The target was SarZ, a helix-turn-helix transcriptional regulator from Pseudomonadota, or possibly one domain of it.

Target sequence: MSKPSAPQLSDFLCFAVYSANLAYGKAYKPILDKLGLTYTQYIAIIALWEEDNQTVSGLGEKLYLESNTLTPILKKLEAMGYVHRARDAADERQVRVGLTDAGRALRESALHMNLRDATGLTPEEFPVLQKAVVKLRNNLVKAAPGKG

Starting binder sequence: QTAEQDMFQIFRVDFDFQQLSENYFEALEDGGKTFDSIEDAEQQARDVIEKAEELKRLIREFIEKYGPGSEFRRFLEEMIATADQALRIVRSQ

Structure prediction before any mutation:
């Protein structure tokens, strides 16, 4: 009869996902140093390149970040001159974030960044893994308890 | 509430804690230039404290509930130690 064993870190899919995210950040770091951005700042600015002029809460929903976590990131981007933040004209309790000319121009520097080869995935494997990760994320979002 | 779900919550809270603390400490190193106001600086400090304490609580509950193996326990205790270091710095301001 086998004994119950203490859980090991390698038993957890969530650790595999967590550590893969850290590895992505490390792999991006040389490229991001040229832009002067952290990985999370870069992800936030990509979201604004796709859809400019969003509320902080709306951007947080897209990025899966709480507003109080996202707001300091946006303040850093503002201090760097890449975004501006202003109260929403329609609802003064909300803050809107938009790109500056410098924030828009930064996109051109980013067009040549490509980490697909660093993943070690074949062209056939890449979309399969991406779909699996998106499915995992969507399921976890639906299953999430209320505020924590 | 499986071990997987509880560990996922820990990593989610840890991510938020890391972002909050990194931004707060960088603002301190910059002489406070990225704070909108004194009230903003105080709120960001409170947010770091609250997230660090939440992280520590969740980790302690996980260790008690599941009895992780020695290497996993050490990994978790290092997360607590990092949160404690951040708390010392924030509270000294």
């Amino acid at each position: 009869m086998s004994k119950p064993s203490a859980p090991q870190l390698s038993d957890f899919l969530c650790f595999a996902v967590y550590s893969a995210n850290l590895a992505y950040g490390k792999a991006y770091k040389p490229i991001l140093d040229k832009l002067g951005l952290t990985y999370t700042q870069y992800i936030a600015i990509i979201a604004l390149w796709e859809e400019d002029n969003q509320t902080v809460s709306g951007l947080g929903e897209k990025l899966y970040l709480e507003s109080n976590t996202l707001t300091p990131i946006l303040k850093k981007l503002e201090a760097m001159g890449y975004v501006h933040r202003a109260r929403d004209a329609a609802d003064e309790r909300q803050v809107r974030v938009g790109l500056t000319d410098a924030g828009r121009a930064l996109r051109e520097s980013a067009l040549h960044m490509n980490l697909r080869d660093a993943t070690g995935l074949t062209p056939e494997e890449f979309p399969v893994l991406q779909k699996a990760v998106v499915k995992l994320r969507n399921n976890l979002v639906k299953a999430a308890p209320g505020k924590g | 509430q499986t071990a997987e779900q509880d560990m996922f919550q820990i990593f989610r809270v840890d991510f938020d804690f890391q972002q909050l603390s990194e931004n707060y400490f960088e603002a301190l190193e910059d002489g406070g230039k990225t704070f909108d106001s004194i009230e903003d600086a105080e709120q960001q400090a409170r947010d770091v404290i609250e997230k660090a304490e939440e992280l520590k609580r969740l980790i302690r509950e996980f260790i008690e509930k599941y009895g992780p193996g020695s290497e996993f326990r050490r990994f978790l205790e290092e997360m607590i130690a990092t949160a404690d270091q951040a708390l010392r710095i924030v509270r000294s301001q």

The site on the target ran from a largely hydrophobic patch (Leu9, Phe12, Cys14, Phe15, Tyr18 and Leu140), across a polar middle (Thr40, Asn68 and Thr69), to a positively charged end (Lys75, Lys76 and Arg85). The 93-residue binder laid its first helix along this surface, supported by its other two helices and its loops.

All structures and binding effects described here are model predictions, not experimental findings. Each round altered the best design so far, called the reference, and was compared with it. Substitutions always refer to the binder and were carried forward only when they produced a new reference.

In the first round, introducing E22Q was predicted to leave binding intact. The binder's Glu22, in the first helix, only grazed the target's Thr38, and glutamine did the same. Removing the charge at so marginal a contact apparently mattered little, and the starting design remained the reference.

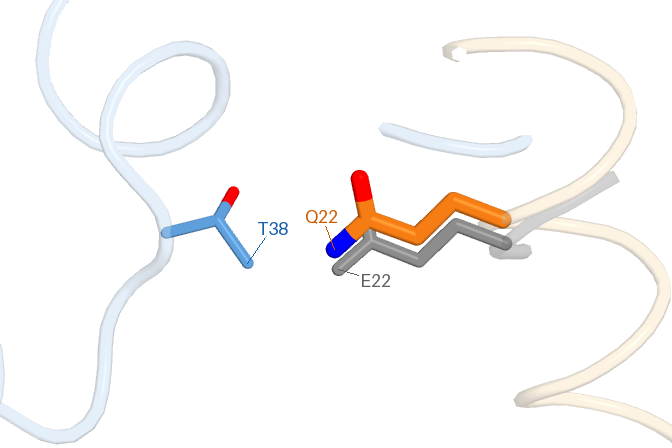
E22Q beside the target's Thr38, with the old side chain in gray, the new one in orange and target residues in blue. Here and below, any dashes link polar atoms that lie close in one sampled model; a bond that most other predictions lack is treated as absent in the text.

What Q19H and E22A produced together was essentially unaltered predicted binding. The binder's Gln19, midway along the first helix, had rested against the target's Thr40 and Thr69. Histidine kept those contacts, hydrogen-bonded to Thr40 and reached the target's Ile73, while alanine gave up the faint touch on Thr38. The added contacts brought no net advantage.

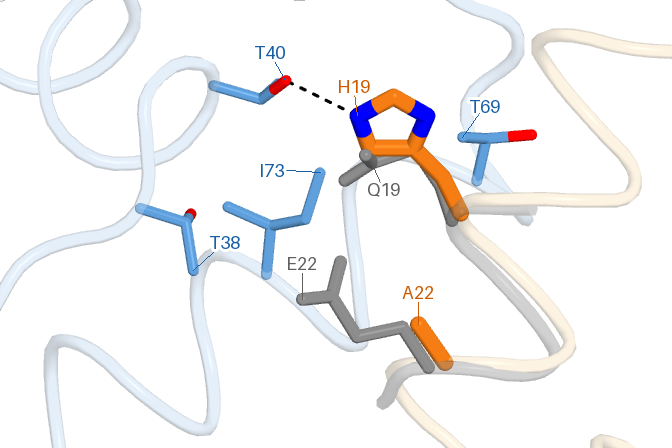
Q19H and E22A with the target's Thr38, Thr40, Thr69 and Ile73.

The D14S variant came out level with the reference in predicted affinity. In the first helix, the binder's Asp14 had hydrogen-bonded to the target's Tyr18, whereas the shorter serine made no lasting contact. Meanwhile, the binder's Gln19 gained a hydrogen bond to the target's Thr40. The bond to Tyr18 was perhaps dispensable, or its loss was offset.

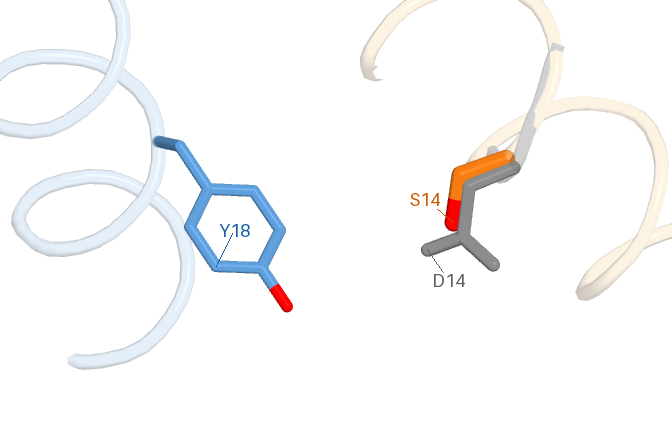
D14S with the target's Tyr18.

Consider next E54D with P68Q. Relative to the reference, modelled affinity was neither raised nor lowered. Position 54, in the binder's second helix, stayed clear of the target either way. The binder's loop residue Pro68 had brushed the target's Ala6 and Pro7, and glutamine did not. The neighbouring Gly69 also lost its backbone hydrogen bond to that Pro7, with no evident net cost.

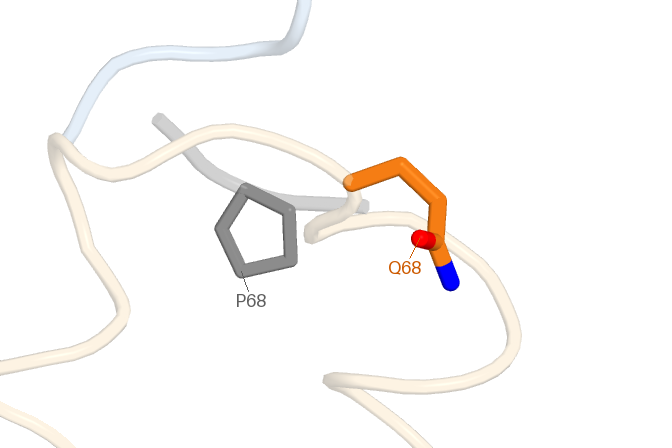
P68Q, with the old binder laid onto the new pose and no target residue near enough to draw.

For K51Q with F75V, predicted affinity showed no real departure from the reference. The binder's Lys51, in the second helix, lost its salt bridge to the target's Glu66. In the third helix, valine scarcely reached the target's Leu9, where phenylalanine had lain against both Leu9 and Phe15. An unfavourable approach of the binder's Asp16 to Glu66 also disappeared, possibly compensating.

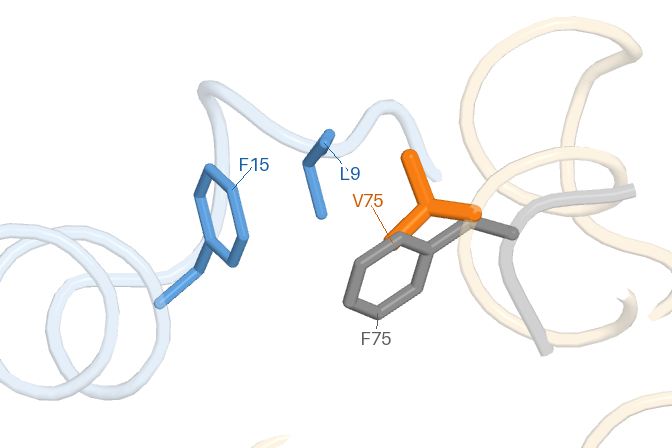
F75V with the target's Leu9 and Phe15.

When M7L and L20Q were applied, binding was predicted to strengthen. Both lay in the first helix. Leucine at 7 covered the target's Phe12 and Cys14, as methionine had. The binder's Leu20 had merely leaned on the target's Thr69, but glutamine hydrogen-bonded to it and also met Asn68. Nearby, the binder's Asp16 and Gln19 gained hydrogen bonds to the target's Thr69 and Thr40, respectively.

An amide plausibly suited this polar surface better than a hydrocarbon, although neither substitution was tested alone. Both were carried into the new reference.

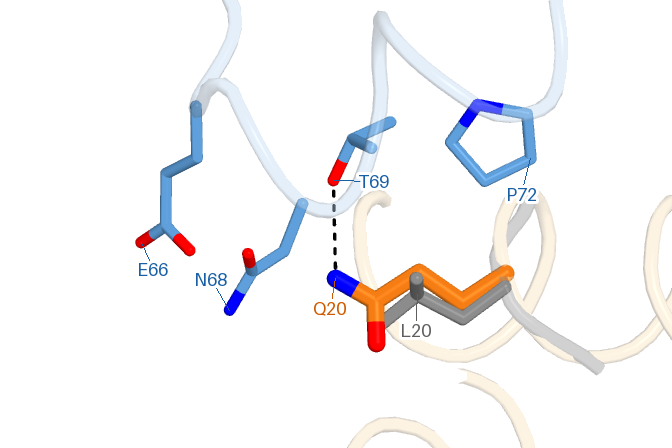
L20Q with the target's Glu66, Asn68, Thr69 and Pro72.

Introducing F72L and F75L left predicted binding about where it was. In the binder's third helix, Leu72 still met the target's Pro7, Leu9 and Phe12 but lost Gln8, while Leu75 kept the target's Phe15 and lost Leu9. The binder's Tyr66 and Glu71 moved against the target's Pro7 and Leu9. Aromatic rings thus seemed optional at this edge.

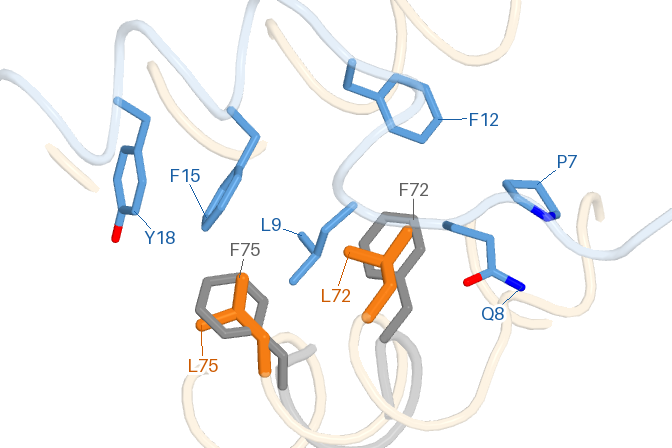
F72L and F75L with the target's Pro7, Gln8, Leu9, Phe12, Phe15 and Tyr18.

What F8W and Q19D produced was tighter predicted binding. The binder's Phe8, early in the first helix, had contacted the target's Cys14 and Leu140, and the larger tryptophan added Val17. Aspartate at 19 preserved glutamine's hydrogen bond to the target's Thr40 and its contact with Thr69. The binder's Phe15 also shifted from the target's Leu65 to Tyr18 and Asn21, while Asp16 lost its bond to Thr69.

Fuller coverage of the hydrophobic patch was a reasonable explanation, but the aspartate may have contributed too. This design, with both substitutions, became the reference.

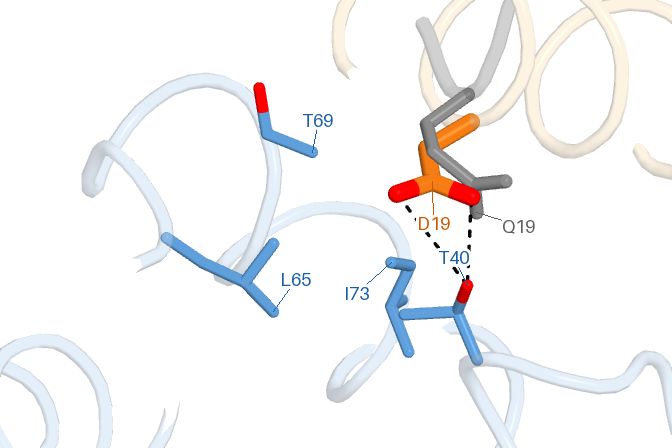
Q19D with the target's Thr40, Leu65, Thr69 and Ile73.

The E22Q variant, made on this newer reference, matched it in predicted affinity. The binder's Glu22 now sat more fully against the target's Thr38, and glutamine kept that contact. As before, the charge seemed unimportant.

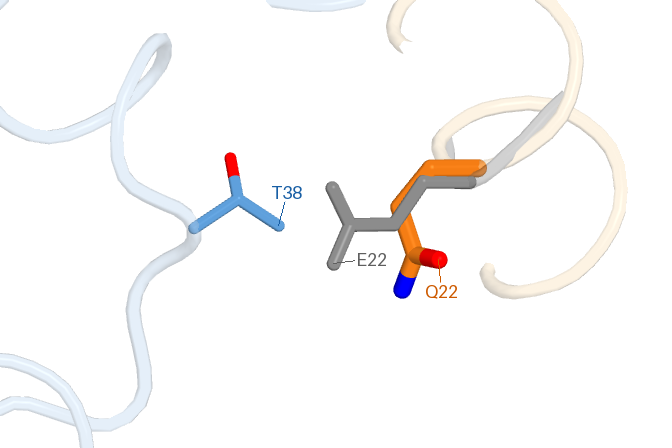
E22Q with the target's Thr38.

Consider D36N, in the loop after the binder's first helix. Relative to the reference, predicted affinity was lowered. Aspartate had formed salt bridges with the target's Lys75 and Arg85. Asparagine, similar in size but neutral, still touched Lys75 and formed neither bridge. The binder's Lys51 also lost its bridge to the target's Glu66. Because this substitution stood alone and barely changed shape, it pointed to the negative charge as the useful feature.

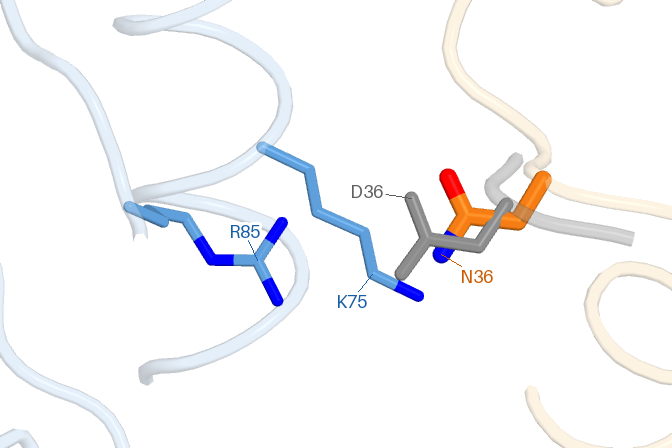
D36N with the target's Lys75 and Arg85.

For Q18K with E26M, both in the first helix, modelled affinity stayed close to the reference. Lysine settled against the target's Leu22, which glutamine had only skimmed. Methionine exchanged glutamate's hydrogen bond to the target's Gln41 for contact with Leu37, Thr38 and Lys76. The binder's Gln20 also lost a hydrogen bond to the target's Asn68. New packing and lost polar contacts may have roughly cancelled.

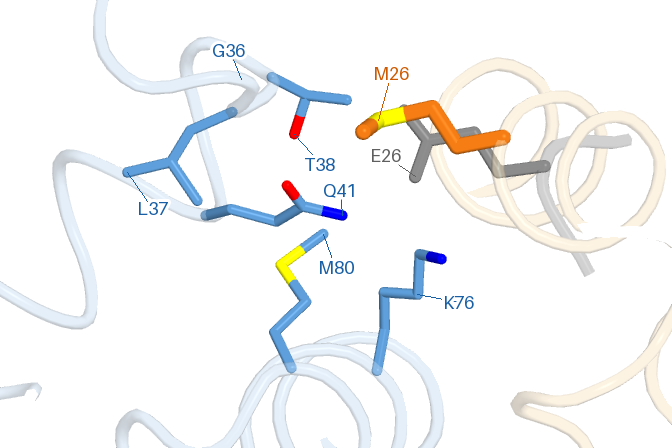
E26M with the target's Leu37, Thr38, Gln41 and Lys76.

When Q20T and D36W were applied, binding was predicted to weaken. The binder's Gln20 had hydrogen-bonded to the target's Asn68 and Thr69, but the shorter threonine hardly reached Thr69. Tryptophan at 36 lay against the target's Lys75 without the salt bridges to it and Arg85. The result fitted the earlier cost of neutralising Asp36, so the share due to threonine remained uncertain.

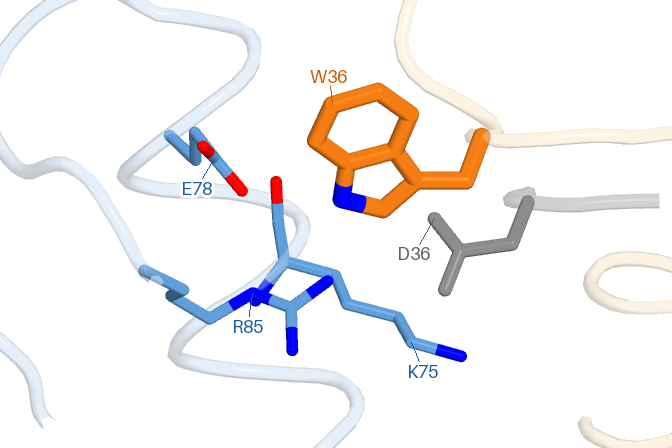
D36W with the target's Lys75, Glu78 and Arg85.

Introducing L7M and W8F, which restored the starting residues at both positions, lowered predicted binding. Methionine met the target's Phe12 and Cys14 just as leucine had, while phenylalanine kept Cys14 and Leu140 but no longer reached Val17. This supported keeping Leu7 and Trp8 as a pair. The contacts pointed toward tryptophan's larger ring, though a role for leucine could not be excluded.

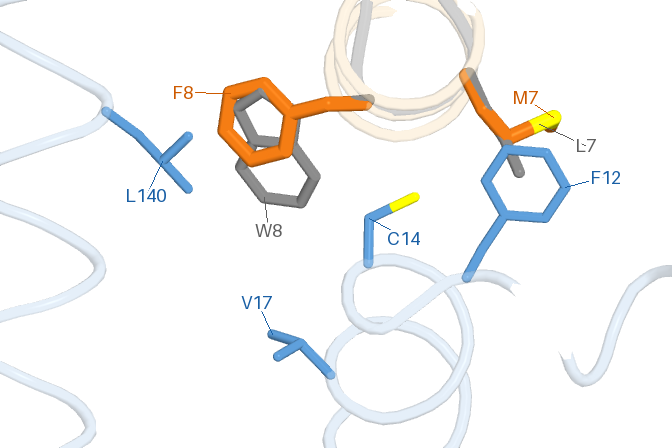
L7M and W8F with the target's Phe12, Cys14, Val17 and Leu140.

What Q5E produced was practically unchanged predicted binding. Neither glutamine nor glutamate at this position, near the start of the first helix, held a contact with the target. The binder's Lys51 lost its salt bridge to the target's Glu66, again suggesting that this bridge was expendable.

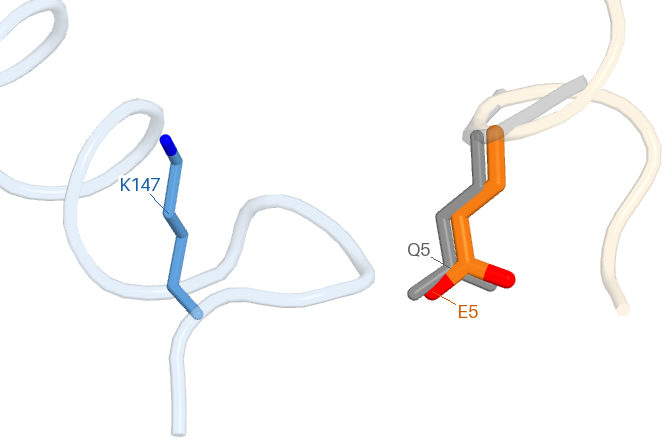
Q5E with the target's Lys147.

The variant carrying F11Y and M79L suffered a large loss in predicted affinity. The binder's Phe11, in the first helix, had nestled among the target's Cys14, Phe15 and Tyr18, and tyrosine retained only Tyr18. The binder's Glu4 also lost its hydrogen bonds to the backbone of the target's Leu13 and Cys14, and Trp8 lost contact with Cys14. Position 79, in the third helix, only grazed the target's Tyr18 with either side chain.

A hydroxyl is costly to bury without a partner, and this one may have displaced the start of the helix. M79L could also have contributed, perhaps through the binder's own packing.

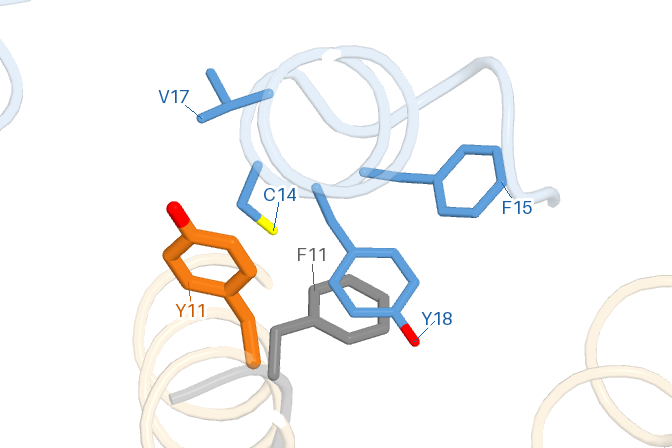
F11Y with the target's Cys14, Phe15, Val17 and Tyr18.

Consider T34S, in the loop after the first helix. Relative to the reference, predicted affinity was raised. Threonine had touched the target's Lys76 and Ala79, and serine kept only Lys76. The binder's Glu26 gained a hydrogen bond involving backbone with that lysine, although Asp36 came unfavourably near the target's Glu78. Losing a methyl group may have let the loop settle differently, but the contacts did not clearly explain the gain. Ser34 was carried forward.

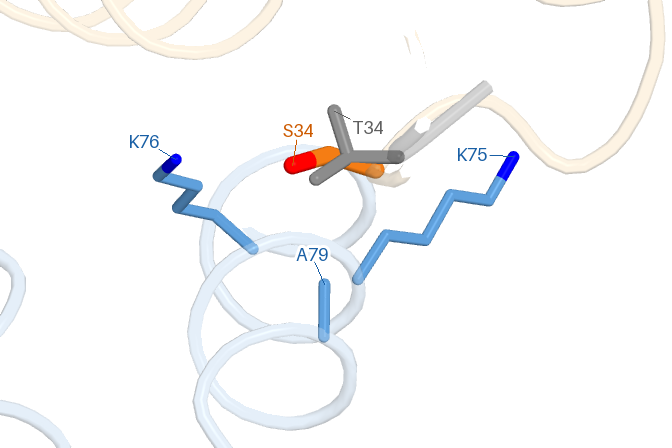
T34S with the target's Lys75, Lys76 and Ala79.

That design was the best overall, combining M7L, F8W, Q19D, L20Q and T34S. It was predicted to bind far better than the starting design, and its interface was modelled with confidence.

Final binder sequence: QTAEQDLWQIFRVDFDFQDQSENYFEALEDGGKSFDSIEDAEQQARDVIEKAEELKRLIREFIEKYGPGSEFRRFLEEMIATADQALRIVRSQ

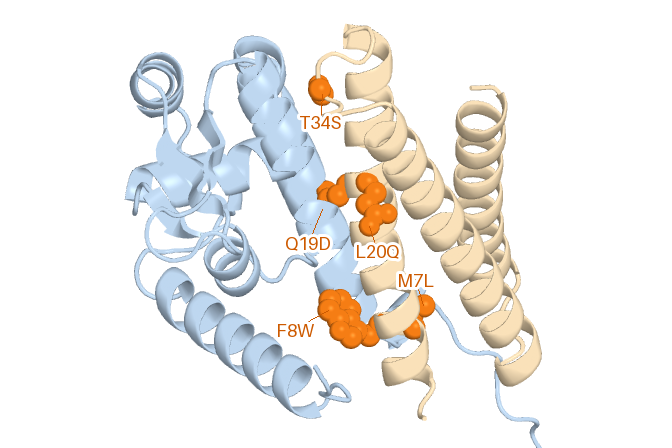
The whole final complex, with the target in pale blue, the binder in pale orange and side chains that differ from the start as orange spheres.

On the target's hydrophobic patch, the predictions favoured leucine at binder position 7, tryptophan at 8 and phenylalanine at 11, together covering the target's Phe12, Cys14, Phe15, Val17, Tyr18 and Leu140. Beside them, the binder's Glu4 bonded to the target's backbone. In the polar middle, they favoured hydrogen-bonding side chains: aspartate at 19 for the target's Thr40, and glutamine at 20 for Asn68 and Thr69. These preferences came from paired substitutions, so individual contributions remained uncertain.

At the positively charged end, the predictions favoured aspartate at binder position 36, facing the target's Lys75 and Arg85, and the small serine at 34. The binder's Asp30 and Asp40 supplied further salt bridges to the target's Lys76 and Lys75, but were never varied. Binder positions 5, 14, 22, 51, 72 and 75 tolerated the replacements tried. The changes to avoid, according to the predictions, were removing the charge at 36, reverting 7 and 8 together, and above all putting tyrosine at 11, at least alongside M79L.